The target was the bacterial sulfur carrier protein ThiS.

Target sequence: MRVRYGQQEYEFAERMSVRKLLERLGVLPETVVVVRNEEIVTEDEMLDINDEVELIRVVSGGRAGV

Starting antibody Fv, numbered sequentially along each chain: VH: EVQLVQSGAEVKKPGESLKISCKGSGYSLTYRIVGWVRQMPGKGLEWMGVILVVTSHTRYSPSFQGQVTISADKSISTAYLQWSSLKASDTAMYYCARGPIPSGESDDPNNRLVWGKGTTVTVSS VL: QSVLTQPPSASGTPGQRVTISCSGSSSNIGSGPVYWYQQLPGTAPKLFIYRGKPADSGVPDRFSGSKSGTSASLAISGLRSEDEADYYCAAYDRSIRSRVFGTGTKVTVL

The predicted pose of the binder on its target:
């Protein structure tokens, strides 16, 4: 999968959960919105080898639910 | 009520420019994905492209790449679709849609996909 | 371009089960979730089925979806006159990096 977070880009040749990806990048789940292939996904969703993933930093005031 | 409010119907001539809008009514689109869909008269639905409003990052369907511009102004919760030079073949209904956020609660309005009512664009020579 | 293929029409009498096929590829249906939209005449589309299940509590449970390999199916059990509409499948296509719609199926209740 290809992952973008700000100016940083990462590539992983394995399937993993969103939770696992965030652990490997040292990113707290509450600090980002995760976009997979034009879809917002949560920590329990799976990411596949050919997925395009973007991590969007959440500014104070939080997600759409707040 | 969670709604997307689209701008009014447009009647244009070929070669004219146009920018139509899609606004989140009473809530923010900042952390949402907004998509645009074309439906030509009597035809099916066509996906045009999307924007992640907070970053203004866009993706276009190949058929629409270079044909339209998708943009947004997060400060007023509004997404846009625009043409620099309209063609008669651009005559269609245009819908915007806000993507869902998956959670455990299917009845939460913020988790649902929401469609605008559409903007009719007529381009006649 | 990647297009999901549907039959142009389907019909049934009240109470019958109607199925609508949606044919895709490994880059779309074969690799991700399938969406189904209902479009009543003169109205915007509405998401009915996401990942084979009703998208929200407002969608009748007589609507269901399934997929196998690169194909998907929408089933309408107990067909009613209010089900007369156009139905579109959709999926994300990884080869073109865009969402795609099916060609659409007009359901007629006889």
């Amino acid at each position: 999968m290809r992952v973008r977070y700000g100016q940083q880009e990462y590539e992983f040749a394995e399937r993993m959960s969103v939770r696992k990806l965030l652990e490997r990048l040292g990113v707290l789940p509450e600090t980002v919105v995760v976009v997979r292939n034009e879809e917002i996904v949560t920590e329990d969703e799976m990411l596949d080898i050919n997925d395009e993933v973007e991590l969007i930093r959440v500014v104070s005031g939080g997600r759409a639910g707040v | 009520e969670v709604q997307l409010v689209q701008s009014g119907a447009e009647v244009k001539k070929p070669g004219e420019s146009l920018k139509i809008s899609c606004k989140g009514s009473g809530y923010s689109l900042t952390y949402r994905i907004v998509g645009w869909v074309r439906q030509m008269p009597g035809k099916g639905l066509e996906w045009m492209g999307v924007i992640l409003v907070v970053t203004s990052h866009t993706r276009y369907s190949p058929s629409f790449q270079g044909q339209v511009t998708i943009s947004a102004d997060k400060s007023i919760s509004t997404a846009y679709l625009q043409w620099s030079s309209l063609k008669a073949s651009d005559t269609a209904m245009y819908y915007c849609a806000r993507g869902p956020i998956p959670s455990g609660e299917s009845d939460d309005p913020n988790n649902r996909l929401v469609w605008g009512k559409g903007t009719t664009v007529t381009v006649s020579s | 371009q990647s297009v999901l293929t549907q039959p142009p029409s389907a019909s049934g009498t009240p109470g019958q089960r109607v199925t609508i096929s949606c044919s895709g590829s490994s880059s779309n249906i074969g690799s991700g979730p399938v969406y189904w939209y209902q479009q009543l005449p003169g109205t915007a589309p509405k998401l009915f089925i996401y990942r084979g299940k009703p998208a929200d509590s407002g969608v009748p449970d007589r609507f269901s979806g399934s997929k196998s390999g690169t194909s998907a199916s929408l089933a309408i059990s107990g067909l009613r006159s209010e089900d007369e509409a156009d139905y579109y499948c959709a999926a994300y296509d990884r080869s073109i990096r865009s969402r795609v719609f099916g060609t659409g199926t007009k359901v007629t209740v006889l």

All structures and binding effects were computed, and would need to be confirmed by experiment.

## Design 1

The heavy-chain I101Q and light-chain Y50I/R94W variant was expected to bind less tightly than the starting sequence. Ile101 had packed against target Ile40, Tyr50 had hydrogen-bonded to target Glu39, and Arg94 had formed a salt bridge with target Asp51. Each replacement removed the chemistry behind one contact, but the variant could not be placed reliably, and no single change could be blamed.

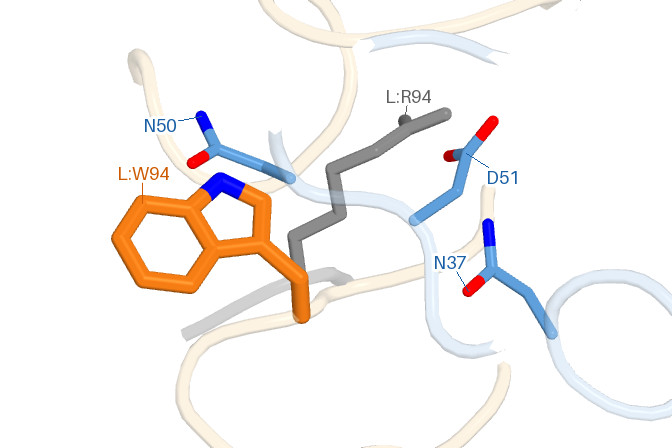
Light-chain R94W is shown near target Asn37, Asn50 and Asp51, with the old side chain gray, the new one orange and target residues blue. The close-ups each come from a single predicted structure, whose polar contacts are dashed; the text goes by what most predictions agree on, which may be fewer bonds.

## Design 2

The heavy-chain L113E variant was predicted to bind far more strongly and became the parent sequence. Neither leucine nor glutamate at this CDR-H3 position touched the target consistently, suggesting an indirect effect. The pose shifted: heavy-chain Trp47 gained a hydrogen bond to target Glu38, and heavy-chain Leu52 and His57 gained packing against target Val33 and Ile56, respectively. Losses included the salt bridge from light-chain Arg51 to target Glu45.

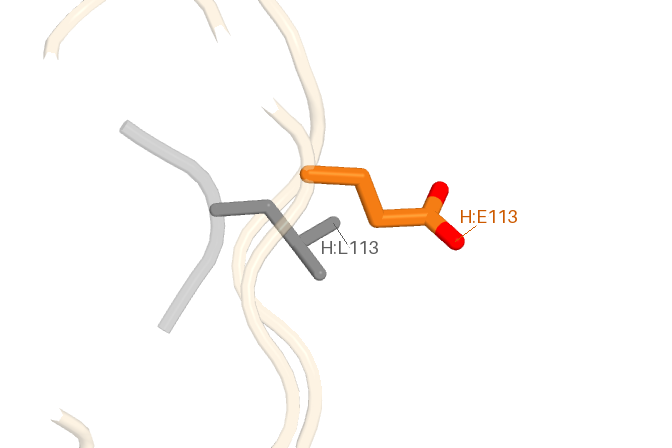
Heavy-chain L113E is shown, with no target residue close enough to draw.

## Design 3

With heavy-chain H57N, the modelled interaction lost a great deal of strength. Asparagine preserved this CDR-H2 position's hydrogen bond to target Glu54 but not its packing against target Ile56, and two light-chain backbone hydrogen bonds also disappeared. The histidine ring apparently supplied a surface that the smaller amide could not replace.

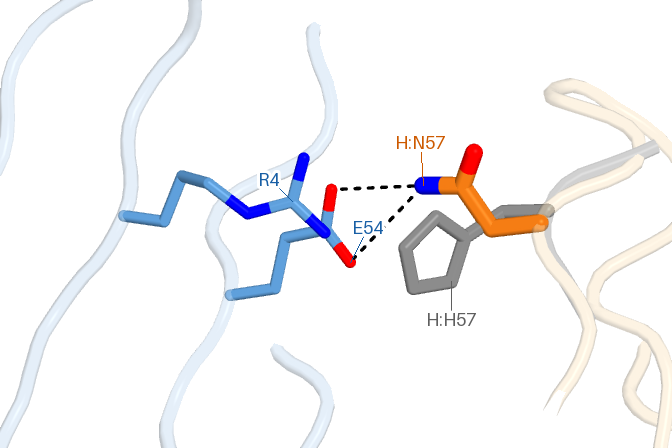
Heavy-chain H57N is shown near target Arg4 and Glu54, with the old binder laid onto the new pose.

## Design 4

Heavy-chain T55V/P100R/P102V tightened the predicted hold and was carried forward. In CDR-H2, Val55 kept the threonine's contact with target Val58 but not Ile56. In CDR-H3, Arg100 packed against target Glu39, which proline had only grazed. Pro102 had contacted target Glu45, whereas Val102 also reached target Glu39 and Val41 and formed backbone hydrogen bonds with target Ile40 and Thr42. Replacing proline frees a backbone NH, which plausibly allowed this pairing, although the three changes were not separated.

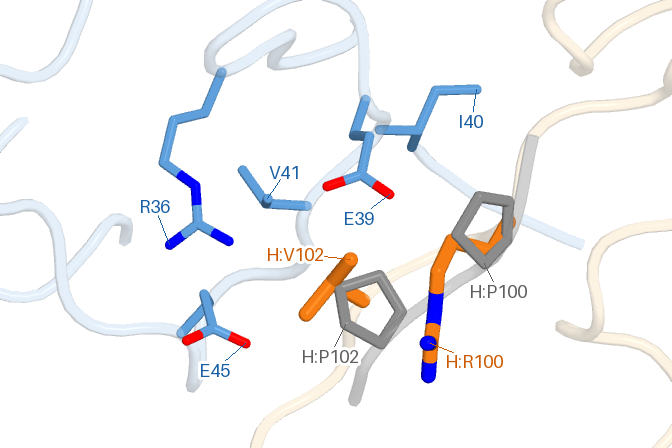
Heavy-chain P102V/P100R is shown with target Arg36, Glu39, Ile40, Val41 and Glu45.

## Design 5

The heavy-chain L52Q and light-chain Y50A variant was expected to bind less tightly than the parent sequence. Leu52 had packed against target Val33 and Ile56; glutamine kept only the latter and added a hydrogen bond to target Glu54. Alanine lost the faint contacts of framework Tyr50 with target Arg36 and Glu39. A polar amide may have suited the hydrophobic patch poorly, particularly as heavy-chain His57 also left target Ile56, but either change could have contributed.

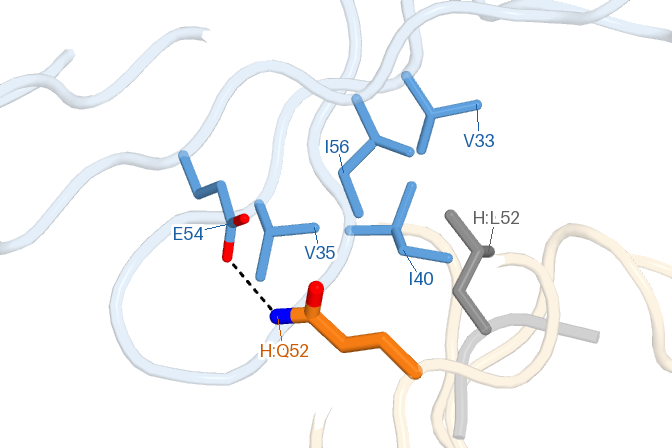
Heavy-chain L52Q is shown with target Val33, Val35, Ile40, Glu54 and Ile56.

## Design 6

The light-chain R97E variant was predicted to bind about as strongly as the parent sequence and was not kept. The CDR-L3 arginine had formed a salt bridge with target Glu52 while lying near target Arg2 and Arg4. Glutamate paired with both arginines but faced the like charge of Glu52, so attraction and repulsion seemed to balance either way.

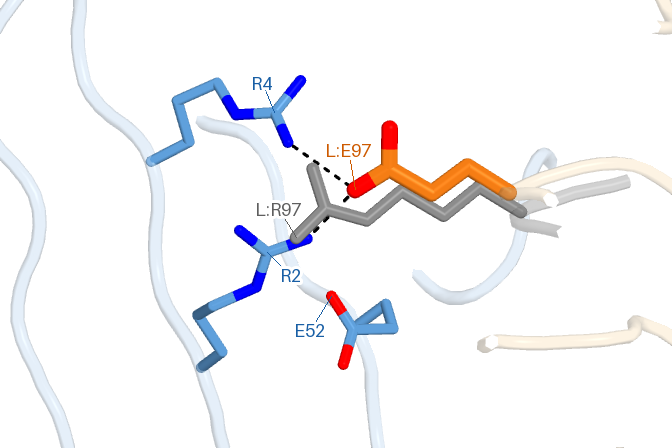
Light-chain R97E is shown with target Arg2, Arg4 and Glu52.

## Design 7

With heavy-chain I33L/R100P, the modelled interaction gained strength, giving a new parent sequence. In CDR-H1, leucine retained the isoleucine's packing against target Val35 and Ile40 and added target Glu39, perhaps because its different branching fitted better. The restored Pro100 packed against target Glu39 as arginine had, so that contact needed no positive charge. The gain belonged to the pair.

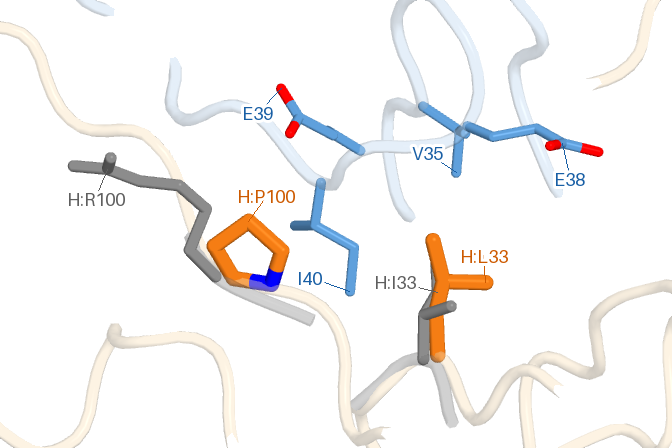
Heavy-chain I33L/R100P is shown with target Val35, Glu38, Glu39 and Ile40.

## Design 8

Heavy-chain V54I left the predicted hold essentially as it was, and valine was retained. Both CDR-H2 side chains packed against target Val58, and the extra carbon found no new partner.

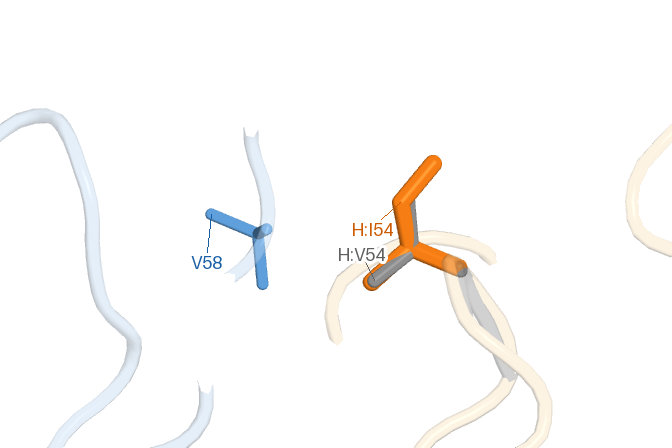
Heavy-chain V54I is shown beside target Val58.

## Design 9

The light-chain Y92D variant was expected to bind far less tightly than the parent sequence. The CDR-L3 tyrosine had packed against target Asn37, Glu38 and Glu52, and without it no dependable pose emerged. Aspartate both removed a broad aromatic surface and introduced negative charge near two glutamates, either of which could explain the loss.

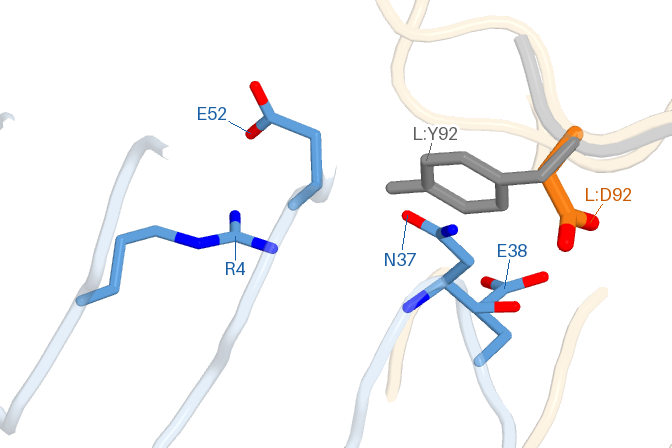
Light-chain Y92D is shown near target Arg4, Asn37, Glu38 and Glu52, with the variant laid onto the earlier design's pose.

## Design 10

The heavy-chain Y31F/S103D and light-chain R97N variant was predicted to bind less strongly. Phe31 packed against target Val58 as tyrosine had. Asp103 added a hydrogen bond to the serine's contact with target Thr42, but put negative charge near target Asp44. Asn97 gave up the arginine's salt bridges with target Glu9 and Glu52 and formed none in exchange. Both electrostatic changes were plausible costs.

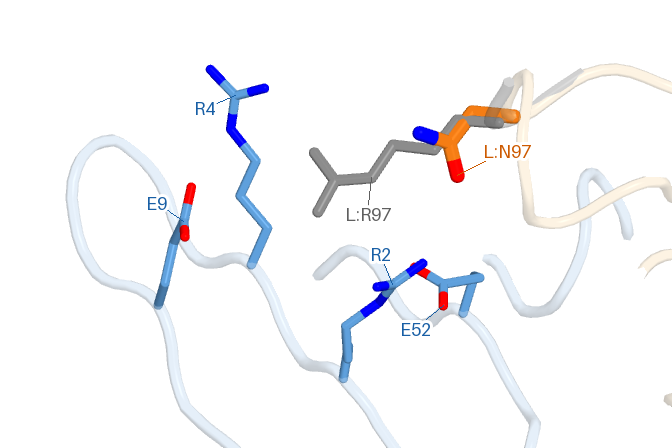
Light-chain R97N is shown with target Arg2, Arg4, Glu9 and Glu52.

## Design 11

With heavy-chain R59K/S103N, the modelled interaction kept roughly the strength of the parent sequence, which was retained. Lysine reproduced the CDR-H2 arginine's salt bridge with target Glu54 and its proximity to target Arg4, suggesting that either cation served. Asn103 still packed against target Thr42 and added a hydrogen bond to it, without evident net benefit.

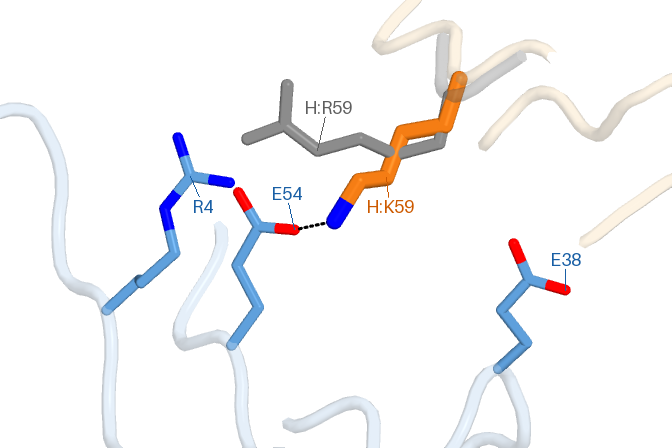
Heavy-chain R59K is shown with target Arg4, Glu38 and Glu54.

## Design 12

Heavy-chain E105N with light-chain R97E left the predicted hold about the same, and neither was adopted. Position 105 only brushed target Asp44 with either side chain. Glu97 traded salt bridges with target Glu9 and Glu52 for ones with target Arg2 and Arg4, again suggesting that this mixed patch accepted either charge.

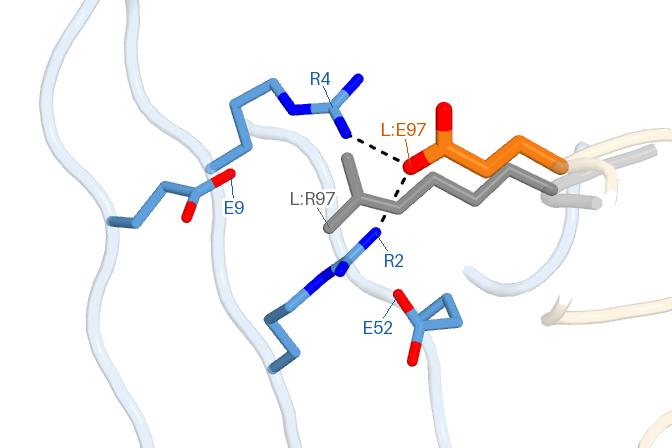
Light-chain R97E is shown with target Arg2, Arg4, Glu9 and Glu52.

## Design 13

The heavy-chain I101V variant was expected to bind about as well as the parent sequence and was set aside. Valine still packed against target Ile40, so a smaller branched hydrophobic residue appeared sufficient here in CDR-H3.

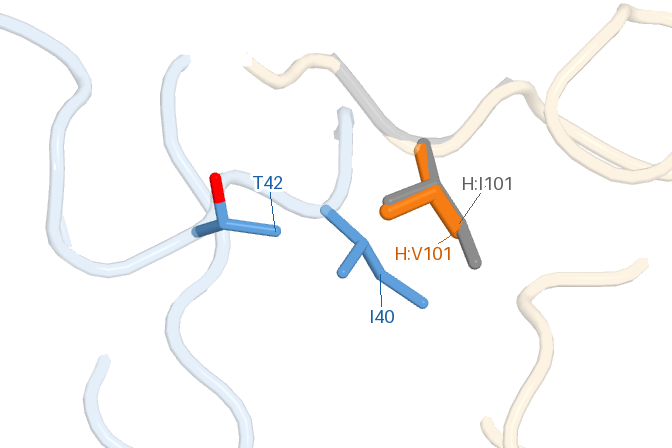
Heavy-chain I101V is shown with target Ile40 and Thr42.

## Design 14

The light-chain S31D/R94F/R99T variant was predicted to bind less strongly. Asp31 kept the serine's contact with target Asn50, and Phe94 extended the arginine's packing from target Asn50 and Glu52 to Asn37 and Asp51. Thr99 added a hydrogen bond to target Glu38 but lost the salt bridge with target Glu39, against which heavy-chain Pro100 and light-chain Tyr35 also stopped packing. Removing two positive charges and adding a negative one may have cost more on this acidic surface than the new contacts returned.

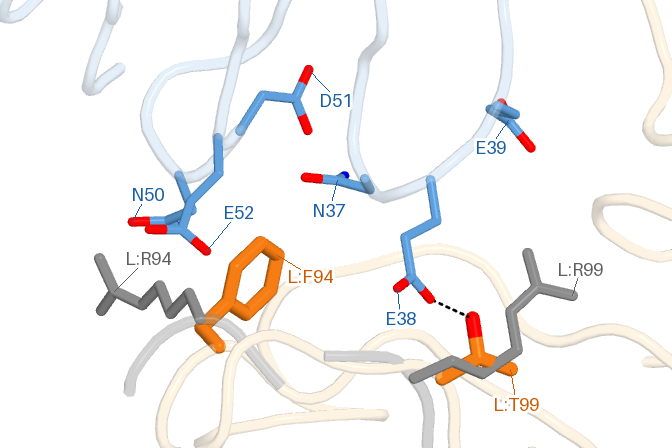
Light-chain R94F/R99T is shown with target Asn37, Glu38, Glu39, Asn50, Asp51 and Glu52.

## Design 15

With heavy-chain R32H/L33D, the modelled interaction lost much of its strength, and no reliable pose was obtained. Arg32 had only skimmed target Ile40, whereas Leu33 had packed against target Val35, Glu39 and Ile40. A carboxylate among hydrophobic residues and beside a glutamate was the likelier cause, although a contribution from histidine could not be excluded.

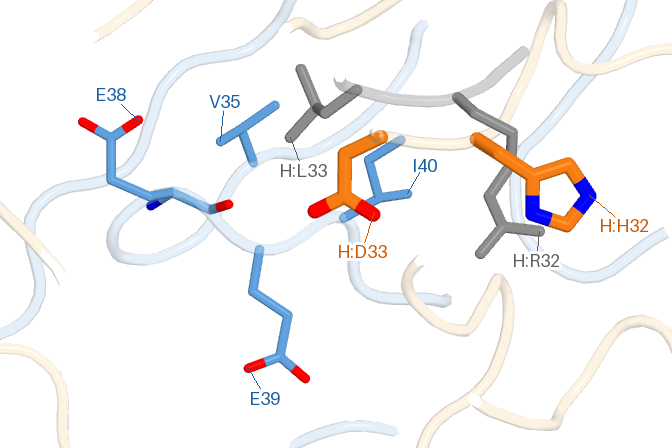
Heavy-chain L33D/R32H is shown with target Val35, Glu38, Glu39 and Ile40.

## Design 16

Heavy-chain L33I/P100R/V102N loosened the predicted hold and was not kept. Ile33 and Arg100 contacted the same target residues as their predecessors. Asn102 preserved the backbone pairing with target Ile40 and Thr42 but replaced packing against target Glu39 with a hydrogen bond. These contacts did not clearly explain the decline. Because the first two changes undid the favorable pair from design 7, asparagine was not necessarily responsible.

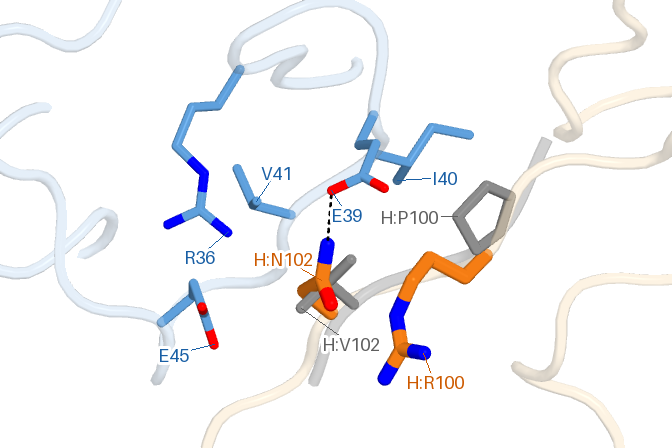
Heavy-chain V102N/P100R is shown with target Arg36, Glu39, Ile40, Val41 and Glu45.

## Preferences of the ThiS surface

Design 7 was the best overall. It carried heavy-chain I33L/T55V/P102V/L113E, had a confidently modelled interface, and was predicted to bind far more strongly than the starting antibody.

Final sequence: VH: EVQLVQSGAEVKKPGESLKISCKGSGYSLTYRLVGWVRQMPGKGLEWMGVILVVVSHTRYSPSFQGQVTISADKSISTAYLQWSSLKASDTAMYYCARGPIVSGESDDPNNREVWGKGTTVTVSS VL: QSVLTQPPSASGTPGQRVTISCSGSSSNIGSGPVYWYQQLPGTAPKLFIYRGKPADSGVPDRFSGSKSGTSASLAISGLRSEDEADYYCAAYDRSIRSRVFGTGTKVTVL

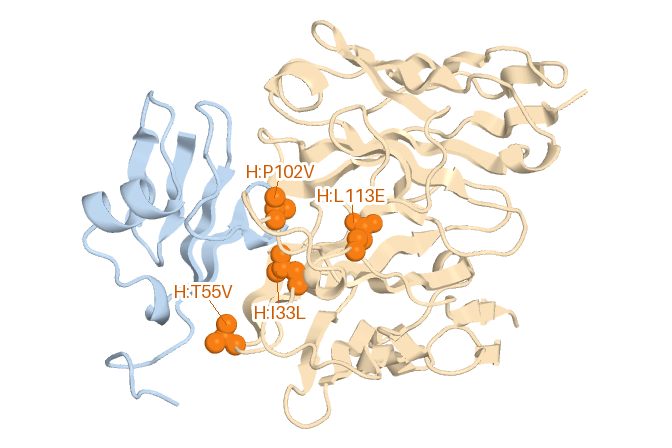
The final complex is shown with the target pale blue, the binder pale orange and side chains that differ from the start as orange spheres.

The predictions favored hydrophobic side chains at heavy-chain positions 33, 52, 54, 55 and 101, covering target Val33, Val35, Ile40, Ile56 and Val58. They also favored rings at heavy-chain His57 and light-chain Tyr92, where small polar replacements caused large predicted losses. The preferred CDR-H3 combined Val102, whose backbone paired with target Ile40 and Thr42, with Glu113, which appeared to act indirectly.

Acidic target residues were best met by cations or hydrogen-bond donors: arginine or lysine at heavy-chain 59 for target Glu54, heavy-chain Trp47 for target Glu38, and light-chain Tyr35 and Arg99 for target Glu39. Light-chain 97 accepted either charge. The predictions argued against placing aspartate beside the target's acidic residues, or exchanging close packing for extra hydrogen bonds, although much of that evidence came from combined changes.